The target is a putative SPP1-family phage head-tail adaptor from Rhizobiaceae.

Target sequence: MRTDTIDPGRMTARMELERPVDTPDGQGGISRAFVSAGALWTLIEPRVALITERAGEKIEHLEHDVWIRHRTDVSVGMRFRKGARLLAILSAFDPDESRRYLVCRCRETLR

Starting nanobody, numbered sequentially along the chain: QVQLVESGGGLVQAGGTLKLSCAASGSISSFNYLAWYRQAPGKQRELVASIVLNVLTDYADSVKGRFTISKDNAENTLYLRMNSLKPEDTAVYYCKAVKILRRGAESYWGQGTQVTVSS

This is the structural model for those sequences.
């Protein structure tokens, strides 16, 4: 039986990586859906909470740095999902250029 | 601006133990990623051990079970305890620290310390 400490709560999560798929909507625009690119372990570092206004409504955003094992198929426009929680990927970079990790800078919009 | 200085290297017989230290001129707790690398003559620099966000440690397969990475925030020092040393562990050992910024990252390398394991 393993006795190691379970993730101390907020820094490791199993999430689904999702890729956008754009299709024409028949009216000159685009319909966007998301398809799975697989599940993976993430280590989430919360960074900042931001509030913006849109049409008089306050919208809260959380920014996270999400650490994953290095992979080449992550790009802007993809997202991490866990249930209703969605983390949009704004950028991704290898923090030490060793090809072991990828840091994804993400934004989560709250109501 | 942050300086990293390795120490604790030297000549040791196979099967021996060494403890490397990497002293930081600033607060070591501010770094998101801390690591030890090594480079043997004629080979590429390779990761030996790392700590990510004070939570995740990782080791090269060749050193698992023999080497332990740790740090002391109060002393601003990163450590590598090396047990059961083998001649193939002979290399210059470097510490590395990475701080994630709002835009990009800053990385810092130490100057290296020589470890020589004789048979």
């Amino acid at each position: 039986m393993r006795t190691d400490t379970i993730d101390p709560g907020r820094m490791t999560a199993r999430m689904e990586l999702e890729r956008p798929v754009d299709t024409p909507d028949g009216q000159g625009g685009i319909s966007r859906a998301f398809v799975s690119a697989g599940a993976l372990w993430t280590l989430i570092e919360p960074r900042v909470a931001l509030i913006t206004e849109r049409a008089g409504e306050k919208i809260e955003h959380l920014e996270h740095d999400v650490w994953i094992r290095h992979r080449t198929d992550v790009s802007v426009g993809m997202r991490f999902r866990k249930g209703a929680r969605l983390l949009a990927i704004l950028s991704a970079f290898d923090p030490d250029e060793s090809r072991r990790y990828l840091v994804c800078r993400c934004r989560e919009t709250l109501r | 601006q942050v300086q990293l200085v390795e120490s604790g290297g030297g000549l040791v017989q196979a099967g021996g133990t060494l403890k490397l230290s990497c002293a930081a001129s600033g607060s070591i707790s501010s770094f998101n990623y801390l690591a030890w690398y090594r480079q043997a003559p004629g080979k590429q620099r390779e990761l030996v051990a790392s700590i990510v966000l004070n939570v995740l440690t990782d080791y090269a397969d060749s050193v698992k079970g023999r080497f332990t990475i740790s740090k002391d925030n109060a002393e601003n020092t990163l450590y590598l305890r090396m047990n059961s040393l083998k001649p193939e562990d002979t290399a210059v050992y470097y510490c590395k620290a990475v701080k994630i910024l709002r835009r990009g990252a800053e990385s810092y390398w130490g100057q290296g310390t020589q470890v020589t394991v004789s048979s």

All structures and binding outcomes here are computed predictions, and none has been tested by experiment.

## Mutant 1

In which direction, if any, does binding change when the nanobody receives V52M and A105V?

Predicted binding deteriorates, so the starting design remains the incumbent, the best so far. Its Val52, in CDR2, rests against the target's Trp67 and Tyr101, while Ala105, in CDR3, only grazes the target's Phe93 and Pro95. The mutant cannot be placed reliably on the target. Either larger side chain might crowd the interface, but their effects cannot be separated.

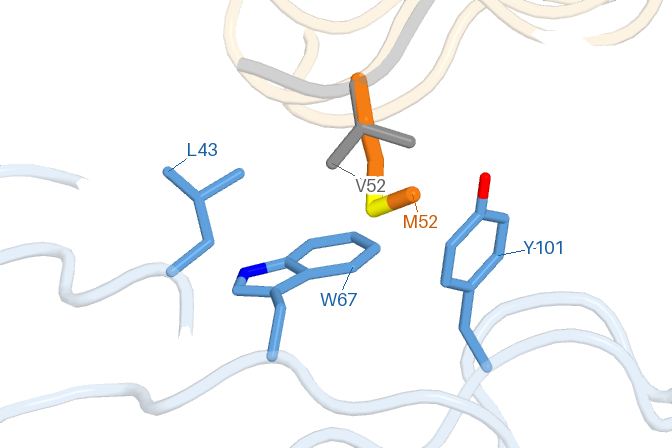
V52M laid onto the earlier pose near Leu43, Trp67 and Tyr101, with the old side chain gray, the new one orange and target residues blue. In every panel, a dashed line is a polar contact in that particular model; the text follows the consensus of the predictions, so the two can differ.

## Mutant 2

Suppose we introduce I100L in CDR3. What happens to binding?

Predicted binding increases, and this mutant becomes the incumbent. Ile100 lies against the target's Trp67 and Phe93. Leucine keeps both contacts and also reaches Asp65 and Val103. The two side chains are equal in size, but leucine branches farther from the backbone, which probably fits this largely hydrophobic strand surface better.

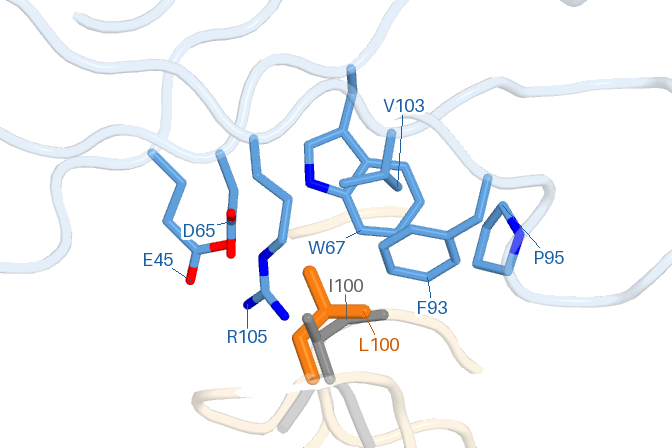
I100L with target residues including Asp65, Trp67, Phe93 and Val103.

## Mutant 3

Does A105S give better affinity than the incumbent has?

No, predicted affinity is about equal, and the swap is not kept. Alanine and serine both just brush the target's Phe93, and the added hydroxyl finds no steady partner.

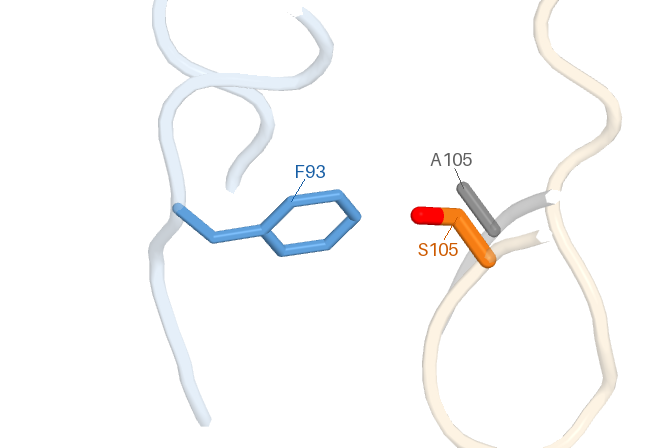
A105S beside the target's Phe93.

## Mutant 4

True or false: L100D makes the nanobody a weaker binder.

True, it is predicted to be far weaker, and Leu100 stays. Leucine covers the target's Asp65, Trp67, Phe93 and Val103, whereas the aspartate mutant has no dependable pose. A carboxylate here would probably have to shed water against hydrophobic side chains while also facing the negative charge of Asp65.

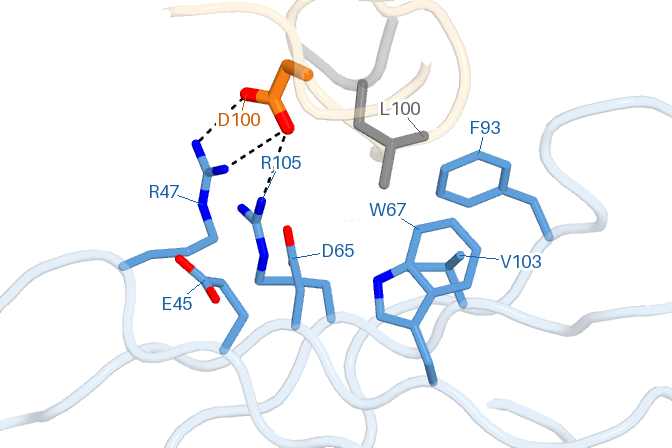
L100D with target residues including Asp65, Trp67, Phe93 and Val103.

## Mutant 5

Which way does binding move with L56F in CDR2?

Nowhere much: the prediction stays flat, and the incumbent stands. Leu56 touches the target's Tyr101. Phenylalanine retains that contact and spreads onto Trp41, Thr42, Leu43 and Trp67. There is evidently room for a ring, but touching more residues does not by itself improve a design.

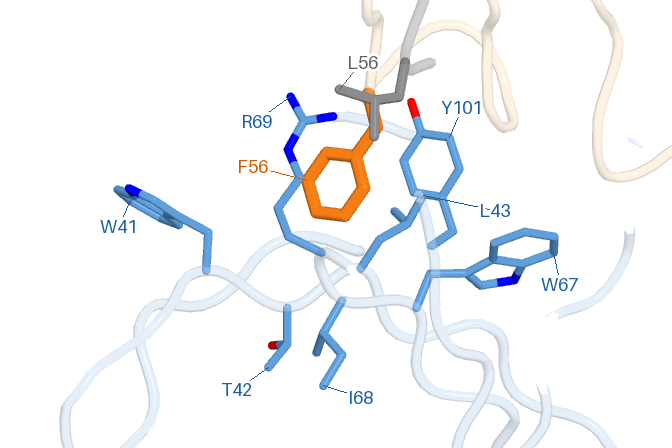
L56F among target residues including Trp41, Thr42, Leu43, Trp67 and Tyr101.

## Mutant 6

For S50A in CDR2, what is the direction of any change in binding?

The prediction shows essentially no change, so Ser50 is retained. Serine only skims the target's Tyr101, and alanine makes no lasting contact. Elsewhere, the binder's Asp58 gains a hydrogen bond to Tyr101, without a clear net benefit. The serine hydroxyl appears dispensable.

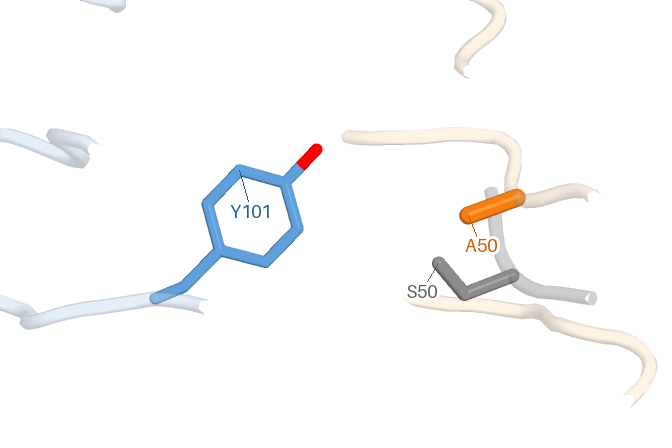
S50A near the target's Tyr101.

## Mutant 7

If L100E is introduced, what happens to binding?

Predicted binding decreases sharply, and the incumbent is unchanged. Leucine's fit against the target's Asp65, Trp67, Phe93 and Val103 again gives way to an uncertain pose. Glutamate is longer than aspartate yet also fails, which suggests that the trouble is an acidic group on this patch, whatever its reach.

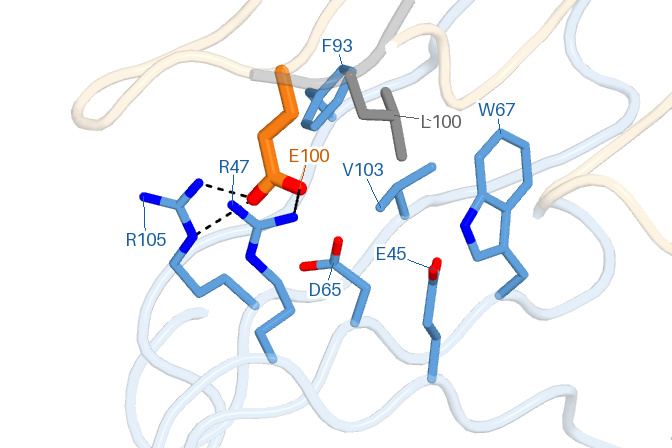
L100E with target residues including Asp65, Trp67, Phe93 and Val103.

## Mutant 8

Does D58E in CDR2 improve on the incumbent's affinity?

Yes, predicted affinity is far better, making this the new incumbent. Asp58 forms salt bridges with the target's Arg69 and Arg100. Glutamate keeps the bridge to Arg69, gives up Arg100 and hydrogen-bonds to the target's Tyr101.

The pose shifts too. The binder's Tyr33 and Tyr37 lose their hydrogen bonds to the target's Asp96, and Tyr33 no longer leans on it. Instead, the binder's Lys96 forms a salt bridge with Asp96, and Ala105 settles against the target's Pro95. The extra methylene seems to allow a better overall seating, so the gain may be spread across the interface.

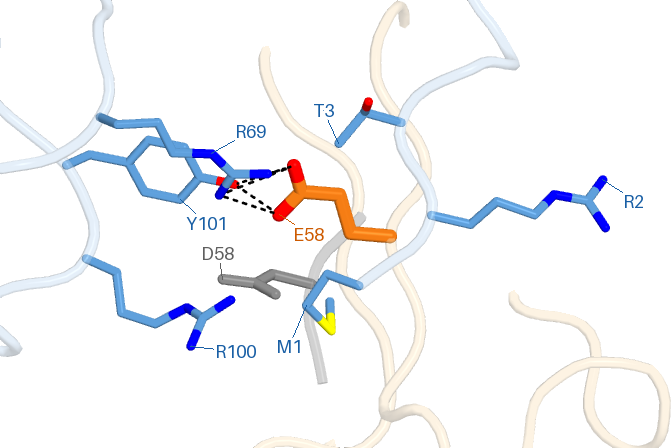
D58E with target residues including Arg69, Arg100 and Tyr101.

## Mutant 9

True or false: L53R in CDR2 makes the nanobody a stronger binder.

False, it is predicted to be much weaker, and the swap is dropped. Leu53 lies across the target's Leu43, Glu45 and Trp67. Arginine might seem a natural partner for Glu45, but no trustworthy pose emerges. A long, charged side chain is probably a poor substitute for leucine against Leu43 and Trp67.

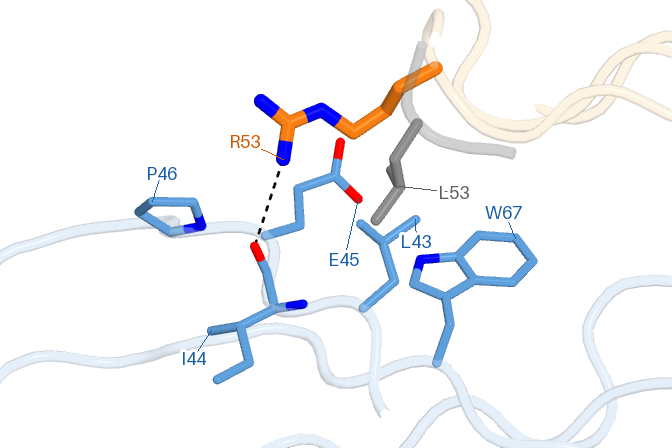
L53R with target residues including Leu43, Glu45 and Trp67.

## Mutant 10

Which way does binding move with A105S, now that Glu58 is in place?

It stays level in the prediction, so Ala105 remains. Alanine now sits against the target's Pro95. Serine preserves that contact and adds a hydrogen bond to the proline's backbone, while the binder's Leu53 picks up the target's Met11. The new bond may merely replace one that the hydroxyl would make with water.

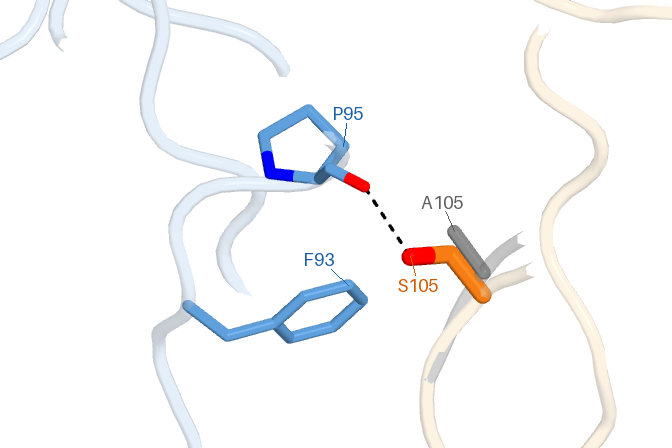
A105S near the target's Phe93 and Pro95.

## Mutant 11

For F31I together with A105S, in which direction does binding change, if at all?

There is no clear predicted change, and neither swap is kept. Position 31, in CDR1, has no stable target contact as phenylalanine or isoleucine. Ser105 again keeps alanine's contact with the target's Pro95 and bonds to its backbone. The binder's Leu53 loses touch with the target's Trp67, at no evident net cost.

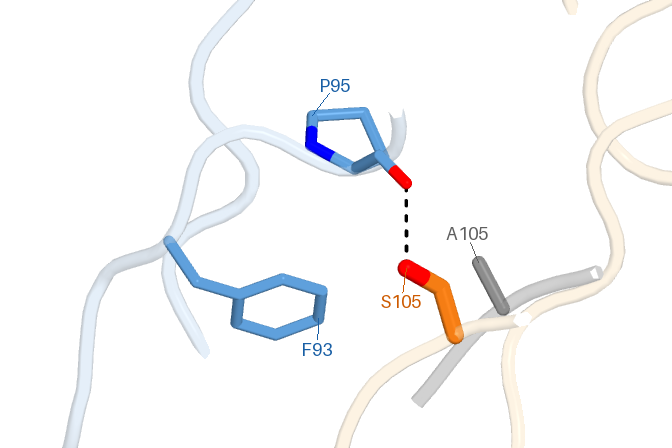
The A105S swap of this pair, with the target's Phe93 and Pro95.

## Mutant 12

Suppose T57W and R102E are introduced together. What happens to binding?

Predicted binding stays put, as does the incumbent. Thr57, in CDR2, rests on the target's Thr5, while the bulkier tryptophan only brushes Arg2 and Thr5. In CDR3, Arg102 hydrogen-bonds through its backbone to the target's Arg105, and Glu102 does the same. A backbone bond needs no particular side chain, which may explain why the charge reversal is tolerated.

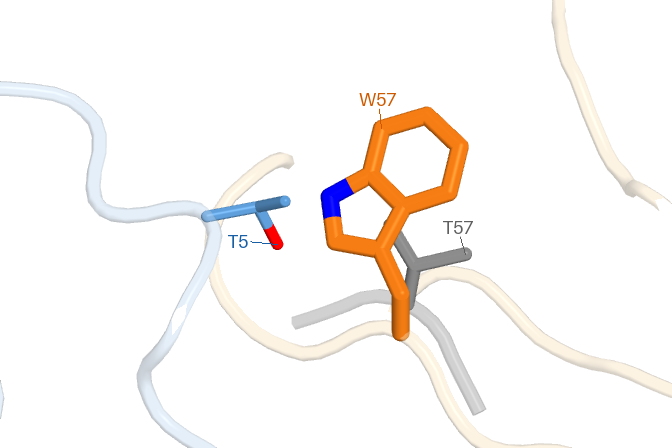
T57W beside the target's Thr5.

## Mutant 13

Does F31I alone give better affinity than the incumbent has?

No, computed affinity is much the same, and Phe31 stays. Neither side chain engages the target consistently. The contact between the binder's Leu53 and the target's Trp67 disappears again, so this swap suffices to cause that loss, apparently indirectly.

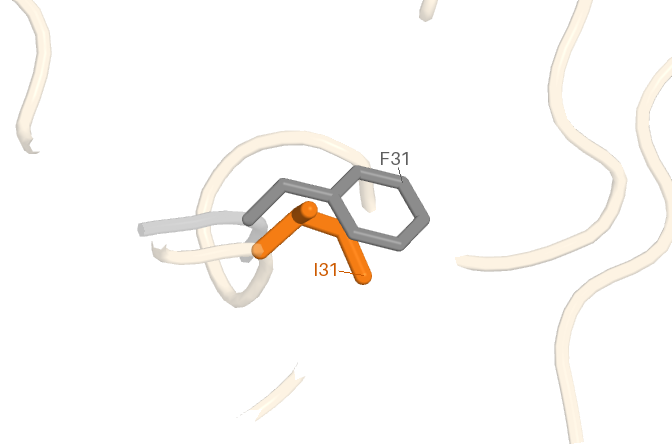
F31I, with no target residue close enough to be drawn.

## Mutant 14

True or false: N32D in CDR1 weakens binding.

True, predicted binding is far weaker, so the incumbent holds. Asn32 hydrogen-bonds to the target's Glu45 and leans on Trp67. Aspartate has nearly the same shape, but it cannot ordinarily donate that bond, and it puts a negative charge beside Glu45. Repulsion is the likely cause. The binder's Ala105 also leaves the target's Pro95, and hydrogen bonds gained from Tyr37 and Lys96 to the target's Asp96 do not compensate.

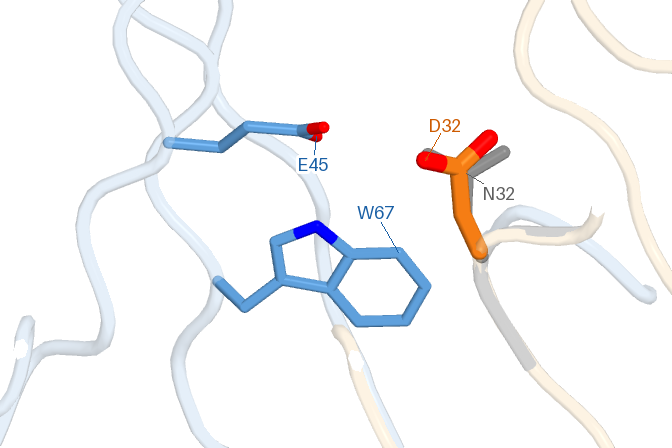
N32D beside the target's Glu45 and Trp67.

## Mutant 15

Which way does binding move with S107H in CDR3?

Steeply downward in the prediction, and the swap is discarded. Ser107 only grazes the target's Pro95 and Asp96, and histidine grazes Pro95 alone. The larger changes lie elsewhere. The binder's Lys96 loses its salt bridge and packing with Asp96, and Val98 comes off Pro95, while Tyr33 and Tyr37 regain their earlier hydrogen bonds to Asp96. The bulkier ring may disturb how CDR3 meets this target loop, partly undoing the arrangement that came with D58E.

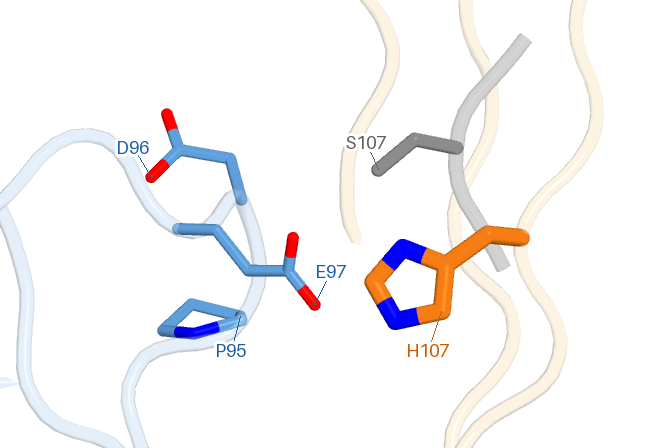
S107H near the target's Pro95, Asp96 and Glu97.

## Mutant 16

For N32Q combined with V55L, what is the direction of any change in binding?

Predicted binding improves, and both swaps pass into the new incumbent. Gln32 keeps the amide chemistry of Asn32, hydrogen-bonding to the target's Glu45 and touching Trp67. In CDR2, Val55 contacts the target's Ile6 and Leu43, whereas Leu55 holds Leu43 and trades Ile6 for Arg10, Met11 and Thr12. The binder's Leu53 also reaches Arg10. Broader CDR2 packing is a plausible explanation, but neither swap is tested alone, so neither can claim the gain.

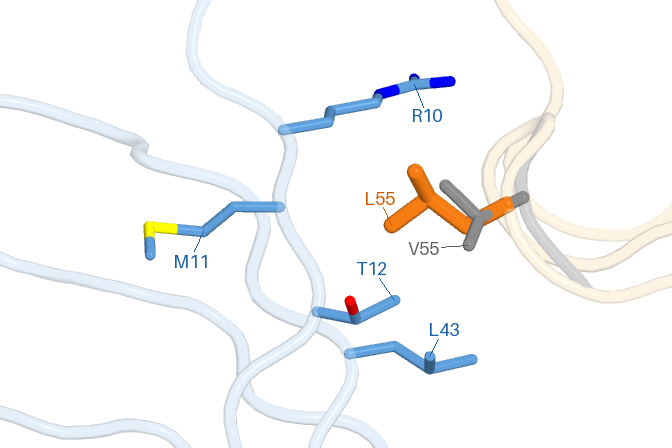
V55L with the old binder laid onto the new pose, near the target's Arg10, Met11, Thr12 and Leu43.

## Mutant 17

What happens to binding if we introduce L55M and G104A?

Predicted binding falls a long way, and both swaps are rejected. Met55 retains leucine's contacts with the target's Arg10, Met11 and Thr12 but loses Leu43. In CDR3, Gly104 lightly touches the target's Phe93 and Arg105, and alanine touches only Arg105. These small differences do not readily explain so large a drop. Methionine may fit less snugly, or the loop may need glycine's backbone freedom.

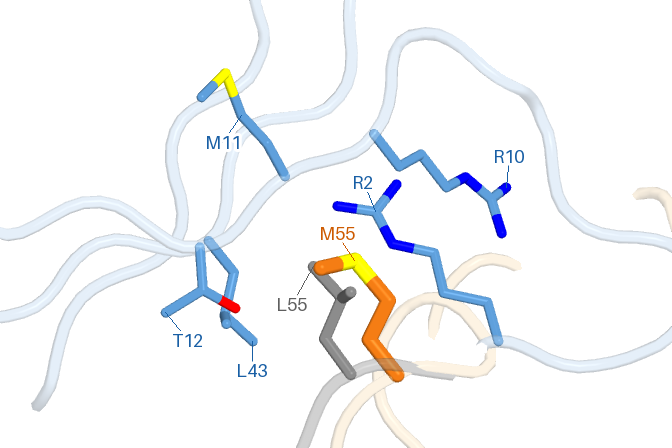
L55M with target residues including Arg10, Met11, Thr12 and Leu43.

## Mutant 18

Do Y33R and K96A together give better affinity than the incumbent has?

No, predicted affinity is far poorer, and neither is kept. Tyr33, in CDR1, lies against the target's Trp67 and Tyr101. Arginine keeps those contacts and forms a salt bridge with the target's Asp96, but also comes close to the positively charged Arg100. Meanwhile, alanine at binder position 96 loses lysine's bridge and packing with Asp96.

The pose shifts, with the binder's Leu53 leaving the target's Arg10 and Leu55 leaving Thr12 and Leu43. Repulsion, the missing aromatic ring and the missing lysine could each contribute.

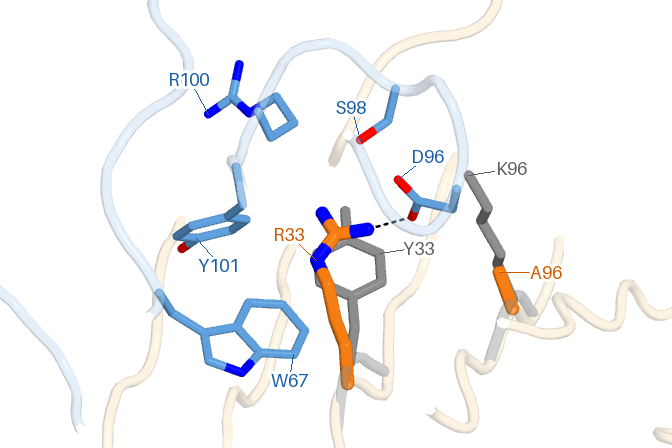
Y33R and K96A with the target's Trp67, Asp96, Ser98, Arg100 and Tyr101.

## What the target wants

The best design overall is mutant 16, carrying I100L, D58E, N32Q and V55L. Its predicted binding is far better than the starting nanobody's, and its interface is modelled with confidence.

Final sequence: QVQLVESGGGLVQAGGTLKLSCAASGSISSFQYLAWYRQAPGKQRELVASIVLNLLTEYADSVKGRFTISKDNAENTLYLRMNSLKPEDTAVYYCKAVKLLRRGAESYWGQGTQVTVSS

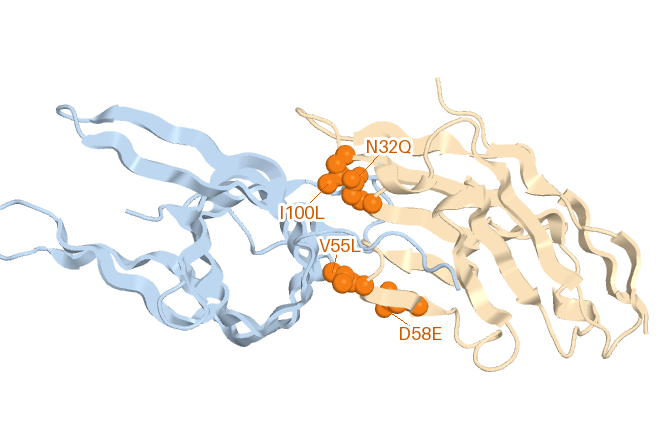
The final complex, with the target pale blue, the binder pale orange and side chains that differ from the start as orange spheres.

The predictions favor hydrophobic cover over the target's strands around Trp67. Leucine suits binder position 100, against Trp67, Phe93 and Val103. The binder's Tyr33, Val52, Leu53, Leu55 and Leu56 cover the area spanning Trp67, Tyr101, Leu43 and Met11, with room for phenylalanine at 56.

Among polar contacts, they favor glutamate at binder position 58 for the target's Arg69 and Tyr101, and a neutral amide at 32 for Glu45. The best design also pairs its Lys96 with the target's Asp96, sets Val98 and Ala105 against Pro95, and bonds to Arg105 through the backbone of residues 101 and 102.

They disfavor acids at binder positions 32 and 100, arginine at 53 and histidine at 107. The pairs V52M with A105V, L55M with G104A, and Y33R with K96A also fare poorly, though no single swap can be blamed. The changes tried at 31, 50, 57 and 102, like serine at 105, bring no predicted gain. Extra contacts alone are not enough: the predictions favor modest changes in side-chain length or branching that preserve the chemistry each patch already accepts.